Designing a minibinder for a Brassiceae F-box protein

The target was the F-box protein At5g65850-like, from Brassiceae, possibly just one domain of it: MSTETTVLVCFDVRSEKFSFVKVKTFVIEGTMINYNGKLGFLRAGKSTCAYRSSRIVNLLVLEDIDKQGWSERTFVLPALWEDIVGSAMLGFVGMTRTNEIVMRQVSIEPIPLCLFYFNTERNTVVRVAVEGMDVSEYDSVHIFLDHVENVELM

The starting design was a 68-residue minibinder: SNPRIPFVIQGDKAFLLREGLPPLPVDVTLKPSDSLLQKALKVLKEIFKNGLTNIPFDFDKFEKKVNQ

Structure prediction before any mutation:
């Protein structure tokens, strides 16, 4: 089993020098996301997936690339989380600019396929069915969501 | 402020960090035998060769310096 190392590299254009920073081990175990233009990682406690038994979501963010400073934020999942998620296994998709963590069913069953939005400011979770979409479209939801948000940034 | 190009190397994969946009996969071949510096050079070359950044830089001139 190969050991995967994550290294942040910064090339300084003026000095023509590289800087290298090894990333903390626990960051490797998360889903890489864009957090408001910064490198972030999401995980549910010690898992890369969220389940009904999950209690927290961790967000690791590279806050200061010059100092190579990281922050960790922990969000407690809401009281109704178990009821909303049920038996689903959820993968992280990303985070919206309105600080919603987006998750999707890892399995194509049960139908309907759903996205789950965890609003970290209001501490709410909403399940949204994705009707009329086949498996290939569901797997590419992250790309579609990012495209819509980028257009709205105009 | 000094223009900088941040990216991440994770195993045989690399991602360009972009302000206000998702991390962008960089299409490079990174071998286990490559040193970290060799990997970084390959990634940087791909970033400039394919115009993945708007930062002006003469990569060909830089590459010649590195290979001296």
């Amino acid at each position: 089993m190969s050991t995967e190392t994550t290294v942040l590299v910064c090339f300084d254009v003026r000095s023509e020098k590289f800087s290298f920073v090894k990333v903390k081990t626990f960051v490797i175990e998360g889903t890489m996301i864009n957090y408001n233009g910064k490198l972030g990682f999401l995980r549910a406690g010690k898992s890369t997936c969220a389940y009904r038994s999950s209690r927290i979501v961790n967000l690791l963010v590279l806050e200061d690339i010059d100092k190579q400073g990281w922050s960790e934020r922990t969000f407690v999942l809401p009281a109704l989380w178990e009821d909303i998620v049920g038996s689903a296994m959820l993968g992280f998709v990303g985070m919206t600019r309105t600080n919603e963590i987006v998750m999707r069913q890892v399995s194509i069953e049960p139908i309907p396929l759903c996205l789950f939005y965890f609003n970290t400011e209001r501490n709410t979770v909403v399940r949204v069915a994705v009707e009329g979409m086949d498996v290939s479209e569901y797997d590419s939801v992250h790309i579609f969501l990012d495209h819509v948000e980028n257009v709205e940034l105009m | 402020s000094n223009p900088r190009i941040p990216f991440v190397i994770q195993g045989d994969k690399a991602f360009l960090l972009r302000e206000g946009l998702p991390p962008l996969p960089v299409d490079v071949t990174l071998k286990p035998s490559d040193s970290l510096l060799q990997k970084a050079l390959k990634v940087l070359k791909e970033i400039f060769k394919n115009g993945l950044t708007n930062i002006p830089f003469d990569f060909d001139k830089f590459e010649k310096k590195v290979n001296q």

The site centered on a target strand running from Val7 to Phe11, which paired backbone to backbone with the binder's first strand. The binder's helices covered target Phe11, Phe18 and Phe20, while one of its loops reached target Met32 and Asn34. All structures and binding effects here were a model's predictions, presumably reasonable but never measured. Each trial was built on the baseline, the best design up to that point.

Trial 1. I5N/Q10H/F62L changed binder Ile5, which paired with target Phe11 and touched Val13; Gln10, which hydrogen-bonded to target Thr6; and Phe62, which lay against target Phe11 and Glu16. Binding dropped, per the model. The pose shifted, and although His10 bonded to target Glu4 and Thr6, Asn5 and binder Pro3 lost their backbone bonds and Leu62 kept only target Phe11. Fraying of the paired strands was a plausible cause.

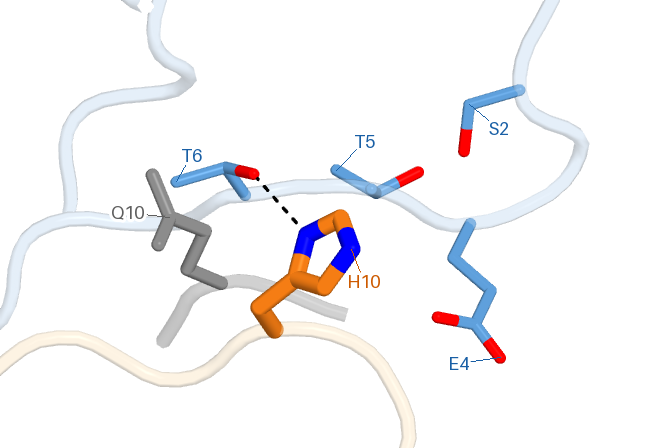
Q10H beside target Glu4, Thr5 and Thr6, with the old side chain gray, the new one orange and target residues blue. Dashes in these pictures mark polar contacts in a single prediction; the discussion ignores those that don't recur across predictions.

Trial 2. L17Y/P23F put aromatic rings in a binder loop, where Leu17 touched target Leu39 and Pro23 touched target Met32, Ile33 and Asn34. In the model, the binder appeared no better or worse at binding. Tyr17 kept target Leu39, and Phe23 settled on target Met32 and Leu39, apparently trading one hydrophobic contact for another.

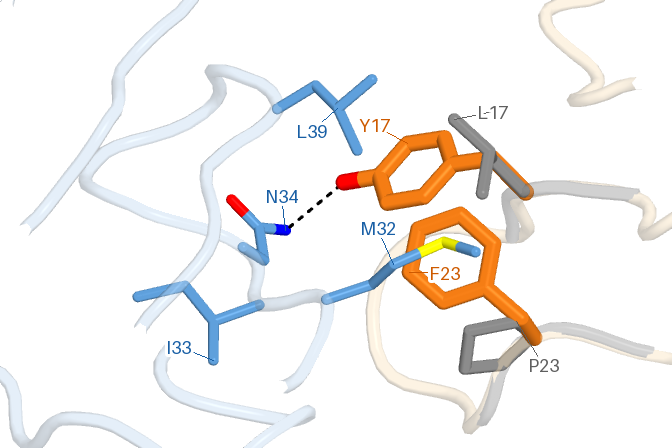
P23F and L17Y near target Met32, Ile33, Asn34 and Leu39, with the old binder laid onto the new pose.

Trial 3. P3W/Q10L/L41F replaced Pro3, backbone-bonded to target Val13; Gln10, bonded to target Thr6; and helix residue Leu41, resting on target Phe18. Predicted affinity was conserved. Trp3 kept the backbone bond and added target Arg14, Leu10 leaned on target Thr6, and Phe41 only grazed target Phe18. Gains and losses may have cancelled.

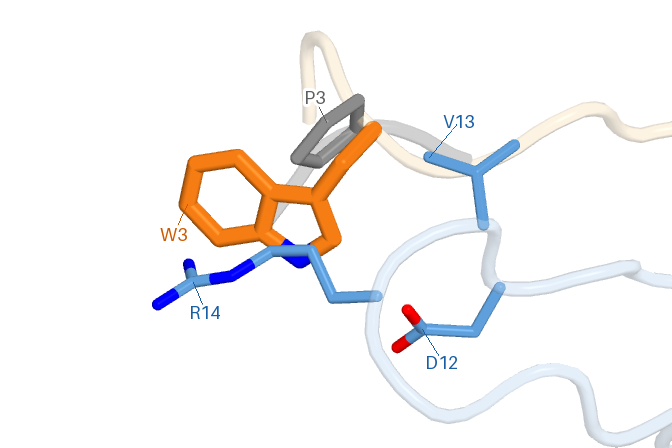
P3W beside target Asp12, Val13 and Arg14, with the old binder laid onto the new pose.

Trial 4. F7R/Q10K/L36Y altered Phe7, which paired with target Val9 and touched Phe18; Gln10, next to target Thr6; and Leu36, which contacted target Val7 and Phe20. The mutations likely disfavored complex formation, and strongly. The model could not place the binder reliably, so there were no new contacts to read. Putting charged arginine against a hydrophobic surface was a reasonable suspect, though it was never tested alone.

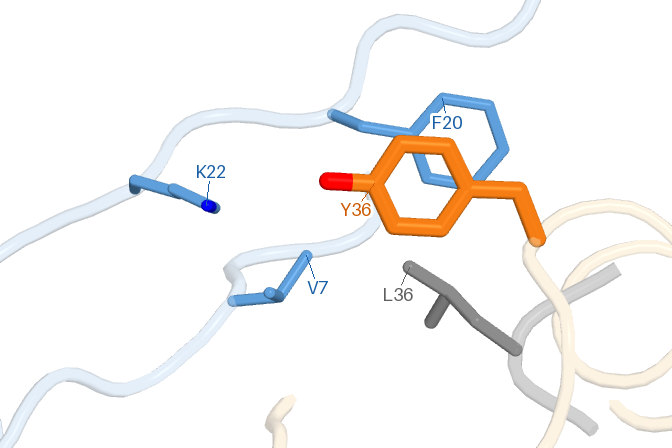
L36Y with target Val7, Phe20 and Lys22.

Trial 5. A40G/F62M changed both binder helices, at Ala40, against target Phe18 and Phe20, and Phe62, against target Phe11 and Glu16. The model expected binding to hold. Gly40 made little contact, but Met62 kept both partners, suggesting that a flexible hydrophobic chain could replace the ring. The salt bridge from binder Arg4 to target Asp66 also disappeared.

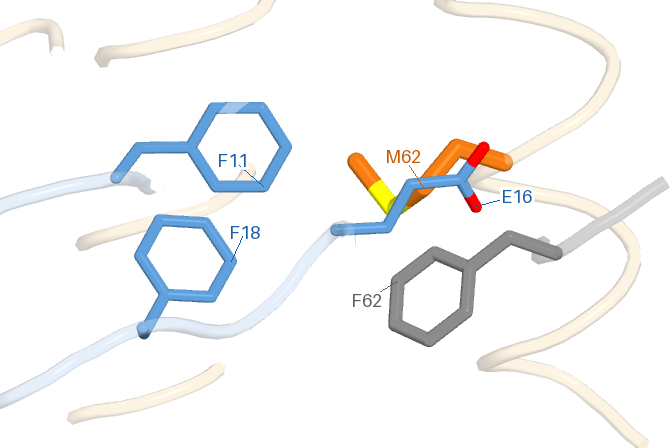
F62M with target Phe11, Glu16 and Phe18.

Trial 6. Q10E/L21G/I55Q replaced Gln10, bonded to target Thr6; Leu21, whose backbone bonded to target Asn34; and Ile55, which touched target Val13. The predicted verdict on binding was steady. In a shifted pose, Glu10 and Gln55 kept their partners while Gly21 lost its bond, which therefore seemed dispensable.

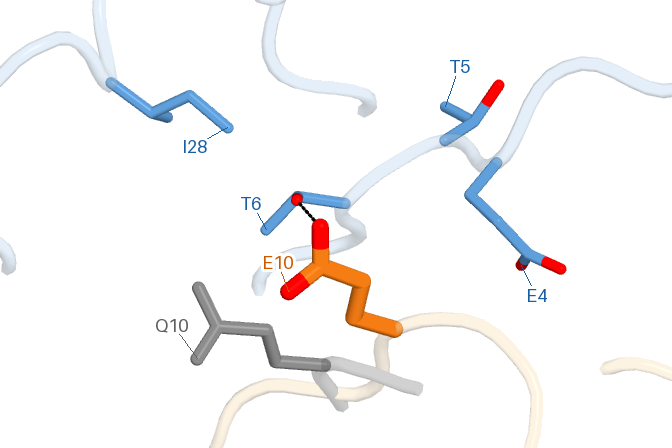
Q10E with target Glu4, Thr5, Thr6 and Ile28.

Trial 7. N2Q/I5M lengthened Asn2, which bonded to target Asp12 and touched Arg14, and replaced Ile5, beside target Phe11 and Val13. Binding held steady, per the model. Gln2 only brushed target Asp12, and Met5 lost target Val13 but kept the backbone bond to Phe11. Strand pairing may have mattered more than these side-chain contacts.

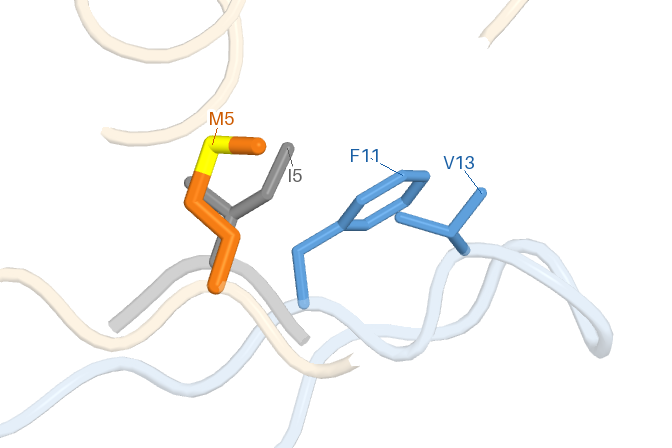
I5M with target Phe11 and Val13.

Trial 8. V8L/R18E enlarged strand residue Val8, which touched target Leu39, and reversed the charge of loop residue Arg18, only loosely near target Gly37. In the model, binding appeared neither stronger nor weaker. Binder Leu8 added target Leu8 and Met32, while Glu18 stayed peripheral. The contacts did not explain why the extra packing brought no gain.

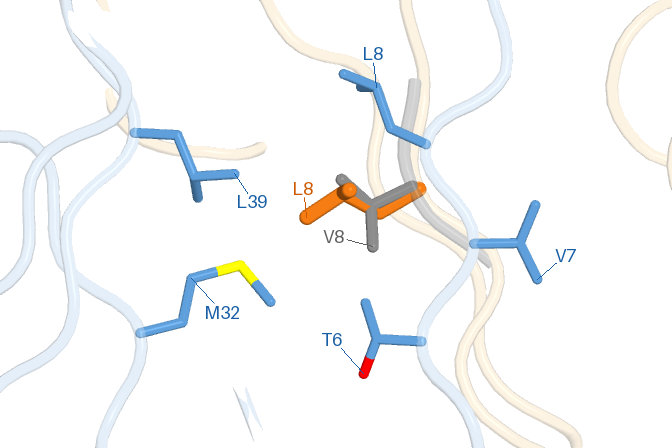
V8L with target Thr6, Val7, Leu8, Met32 and Leu39.

Trial 9. P3S/R18L/L37F changed Pro3, on target Val13; Arg18, at the fringe by target Gly37; and Leu37, on target Phe18. The mutations left predicted affinity conserved. Ser3 kept the backbone bond and hydrogen-bonded to target Asp12 as binder Asn2 let go of it, which looked like an even exchange. Binder Leu18 made a backbone bond to target Asn34, and Phe37 stayed on target Phe18.

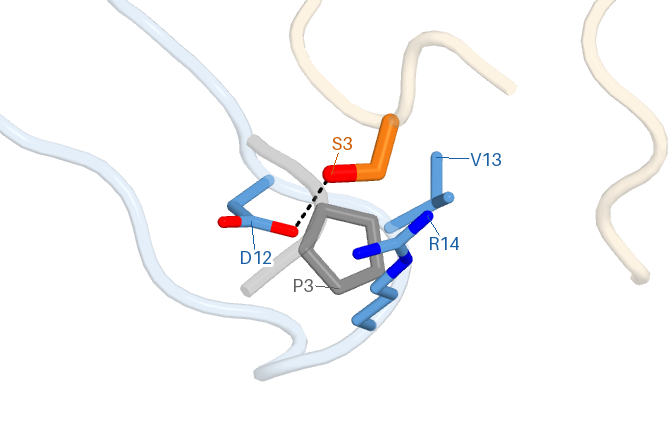
P3S with target Asp12, Val13 and Arg14.

Trial 10. N2P/L21E replaced Asn2 and Leu21, which hydrogen-bonded to target Asp12 and Asn34 respectively. The pair likely left complex formation unaffected. Pro2 and Glu21 both lost those bonds and hardly met the target, so these loop interactions probably contributed little.

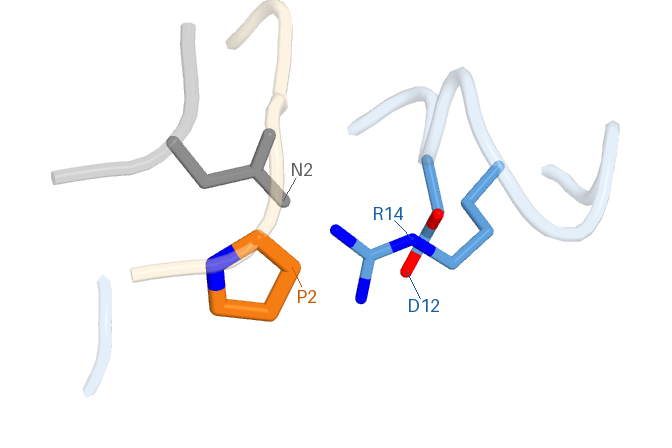
N2P with target Asp12 and Arg14.

Trial 11. Q10M/L21F changed Gln10, bonded to target Thr6, and Leu21, bonded through its backbone to target Asn34. Here the model expected binding to hold. Met10 rested against target Thr6 and Phe21 kept the backbone bond. Position 10 seemed to manage equally well with nonpolar contact.

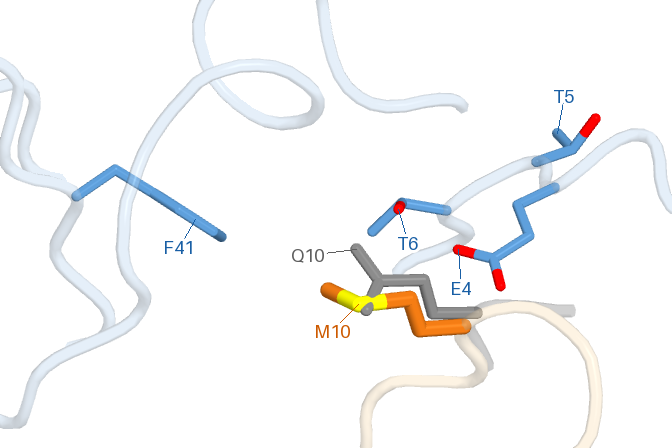
Q10M with target Glu4, Thr5, Thr6 and Phe41.

Trial 12. N2S/L21G shrank Asn2, beside target Asp12 and Arg14, and Leu21, beside target Asn34. The computed verdict was again steady binding. Ser2 bonded to target Asp12 and the backbone of Arg14, while Gly21 had no lasting contact. Neither position appeared to anchor the complex.

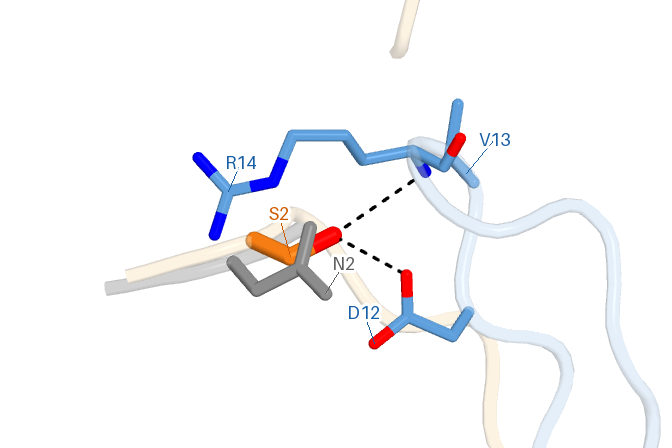
N2S beside target Asp12, Val13 and Arg14, with the old binder laid onto the new pose.

Trial 13. P3N/R4L replaced Pro3, paired with target Val13, and Arg4, which touched target Cys10 and formed a salt bridge with Asp66. Binding rose sharply, per the model, and this design became the baseline. Asn3 kept the backbone bond and added target Arg14, while Leu4 lay against target Asp12. The pose shifted, bringing binder Pro6 onto target Met32 and binder Val8 onto target Leu8 and Ile28. This reseating on hydrophobic surface may have outweighed the lost salt bridge, but neither mutation could be credited alone.

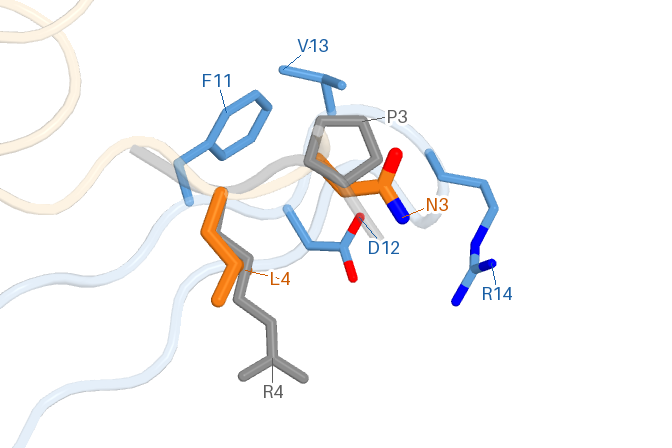
P3N and R4L near target Phe11, Asp12, Val13 and Arg14, with the old binder laid onto the new pose.

Trial 14. N3Y/V8E/P23M changed Asn3, on target Val13 and Arg14; Val8, on target Leu8 and Ile28; and Pro23, now also on target Ile28. In the model, the binder appeared better at binding, and all three mutations entered the baseline. Tyr3 lay against target Asp12 and Arg14 with its backbone bond intact. Glu8 hydrogen-bonded to target Thr6 and, like Met23, touched target Ile28. Binder Leu4 gained target Ile65, and Gln10 switched its bond from target Thr6 to Glu4. A closer fit at both ends of the strand may have explained the shared gain.

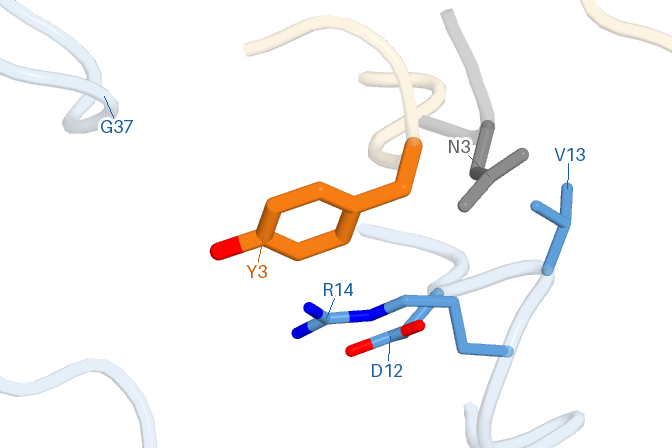
N3Y with target Asp12, Val13, Arg14 and Gly37.

Trial 15. L36F/F62L exchanged side chains between Leu36, on target Phe20, and Phe62, on target Phe11, Glu16 and Phe18. The exchange gave a conserved predicted affinity. Phe36 added target Val7, while Leu62 kept only target Phe11. Both positions stayed hydrophobic, which perhaps sufficed, and the result made F62L a less likely cause of the drop in trial 1.

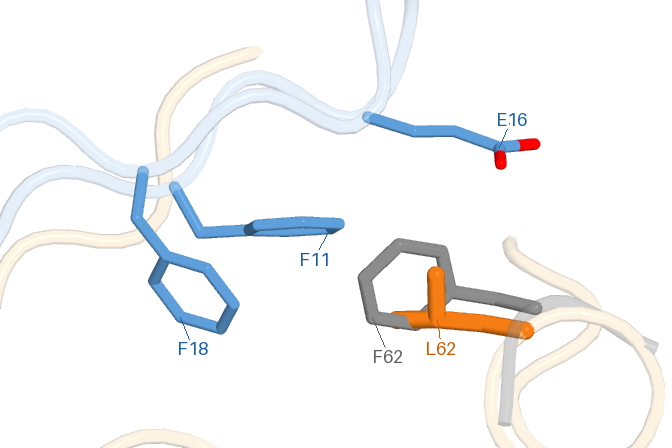
F62L with target Phe11, Glu16 and Phe18.

Trial 16. S1D/Q10D placed acids at Ser1, loosely near target Asn34 and Gly37, and Gln10, bonded to target Glu4. This likely left complex formation unaffected. Asp1 only skimmed target Arg97, and Asp10 lost the bond and just reached target Thr6. Both positions seemed too peripheral to matter much.

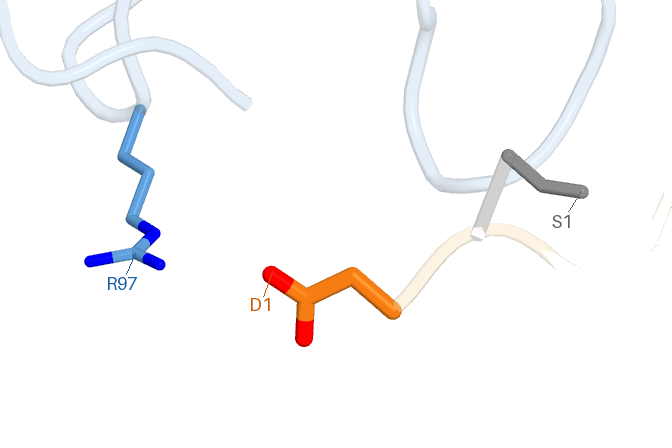
S1D near target Arg97, with the old binder laid onto the new pose.

Trial 17. Y3F/L44K/K65L changed Tyr3, along target Asp12 to Arg14; Leu44, on target Phe11 and Phe18; and Lys65, salt-bridged to target Glu16. The model expected binding to fall steeply. The pose shifted, Phe3 lost target Asp12, Leu65 could not form the salt bridge, and binder Glu8 lost its bond to target Thr6. Lys44 still lay against both target rings, where burying a charge was probably costly, although the three effects could not be separated.

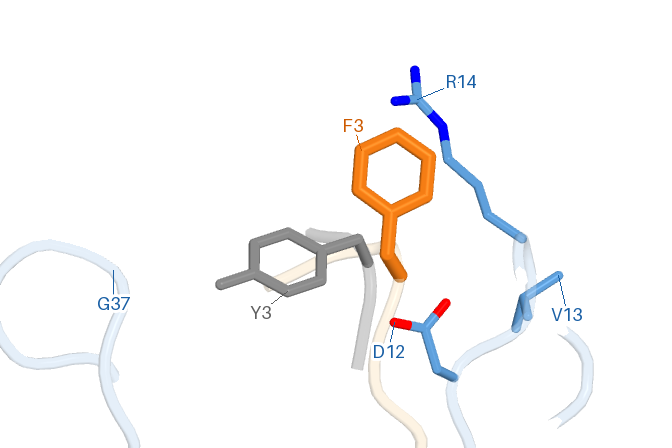
Y3F with target Asp12, Val13, Arg14 and Gly37.

Trial 18. P6I/F62Q replaced Pro6, on target Met32 and Leu39, and Phe62, on target Phe11, Glu16 and Phe18. The predicted verdict was worsened binding. Ile6 kept its partners and added target Cys10, but Gln62 held no stable contact, and the nearby salt bridge from binder Lys65 to target Glu16 was lost. Since methionine and leucine had been tolerated at position 62, polarity there was the likelier problem, though Ile6 may have contributed.

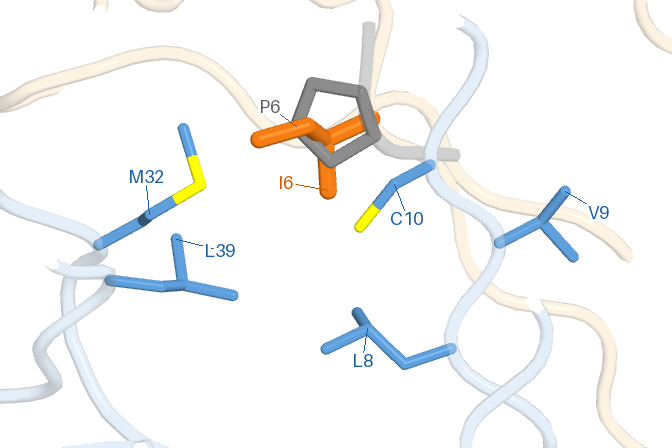
P6I with target Leu8, Val9, Cys10, Met32 and Leu39.

The best design came from trial 14 and differed from the start by P3Y/R4L/V8E/P23M. It was predicted to bind far better, with a confidently modelled interface.

Its sequence was: SNYLIPFEIQGDKAFLLREGLPMLPVDVTLKPSDSLLQKALKVLKEIFKNGLTNIPFDFDKFEKKVNQ

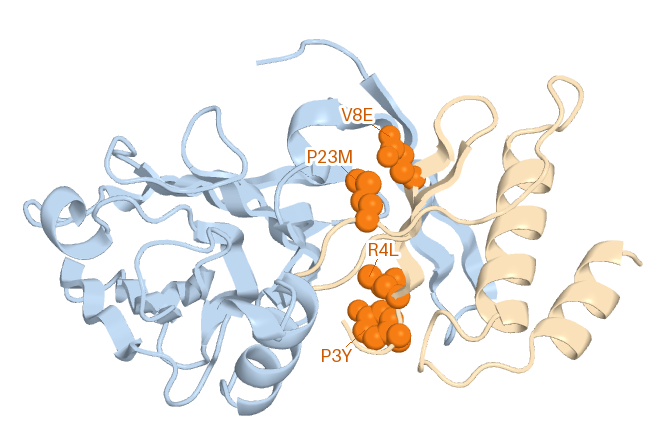
The whole final complex, with the target pale blue, the binder pale orange and side chains that differ from the start as orange spheres.

The predictions favored, first, an intact strand pairing, with binder positions 3, 5, 7 and 9 backbone-bonded to target Val13, Phe11, Val9 and Val7. Along that strand they favored hydrophobic side chains at 5, 7 and 9, together with the jointly introduced changes: tyrosine at 3 against target Asp12 and Arg14, leucine at 4 by target Asp12 and Ile65, and glutamate at 8 bonding to target Thr6. Binder Pro6, Leu17 and Met23 provided nonpolar cover around target Ile28, Met32 and Leu39.

They also favored a hydrophobic face over target Phe11, Phe18 and Phe20, supplied by binder positions 36, 37, 40, 41, 44, 57 and 62, with Lys65 meeting target Glu16 at the rim. Binder positions 1, 2, 10, 18 and 21 accepted varied side chains with little predicted effect. The changes to avoid, each inferred from combined mutations, were a charge at 7 or 44, a polar side chain at 5 or 62, and anything that broke the strand pairing or the Lys65 salt bridge.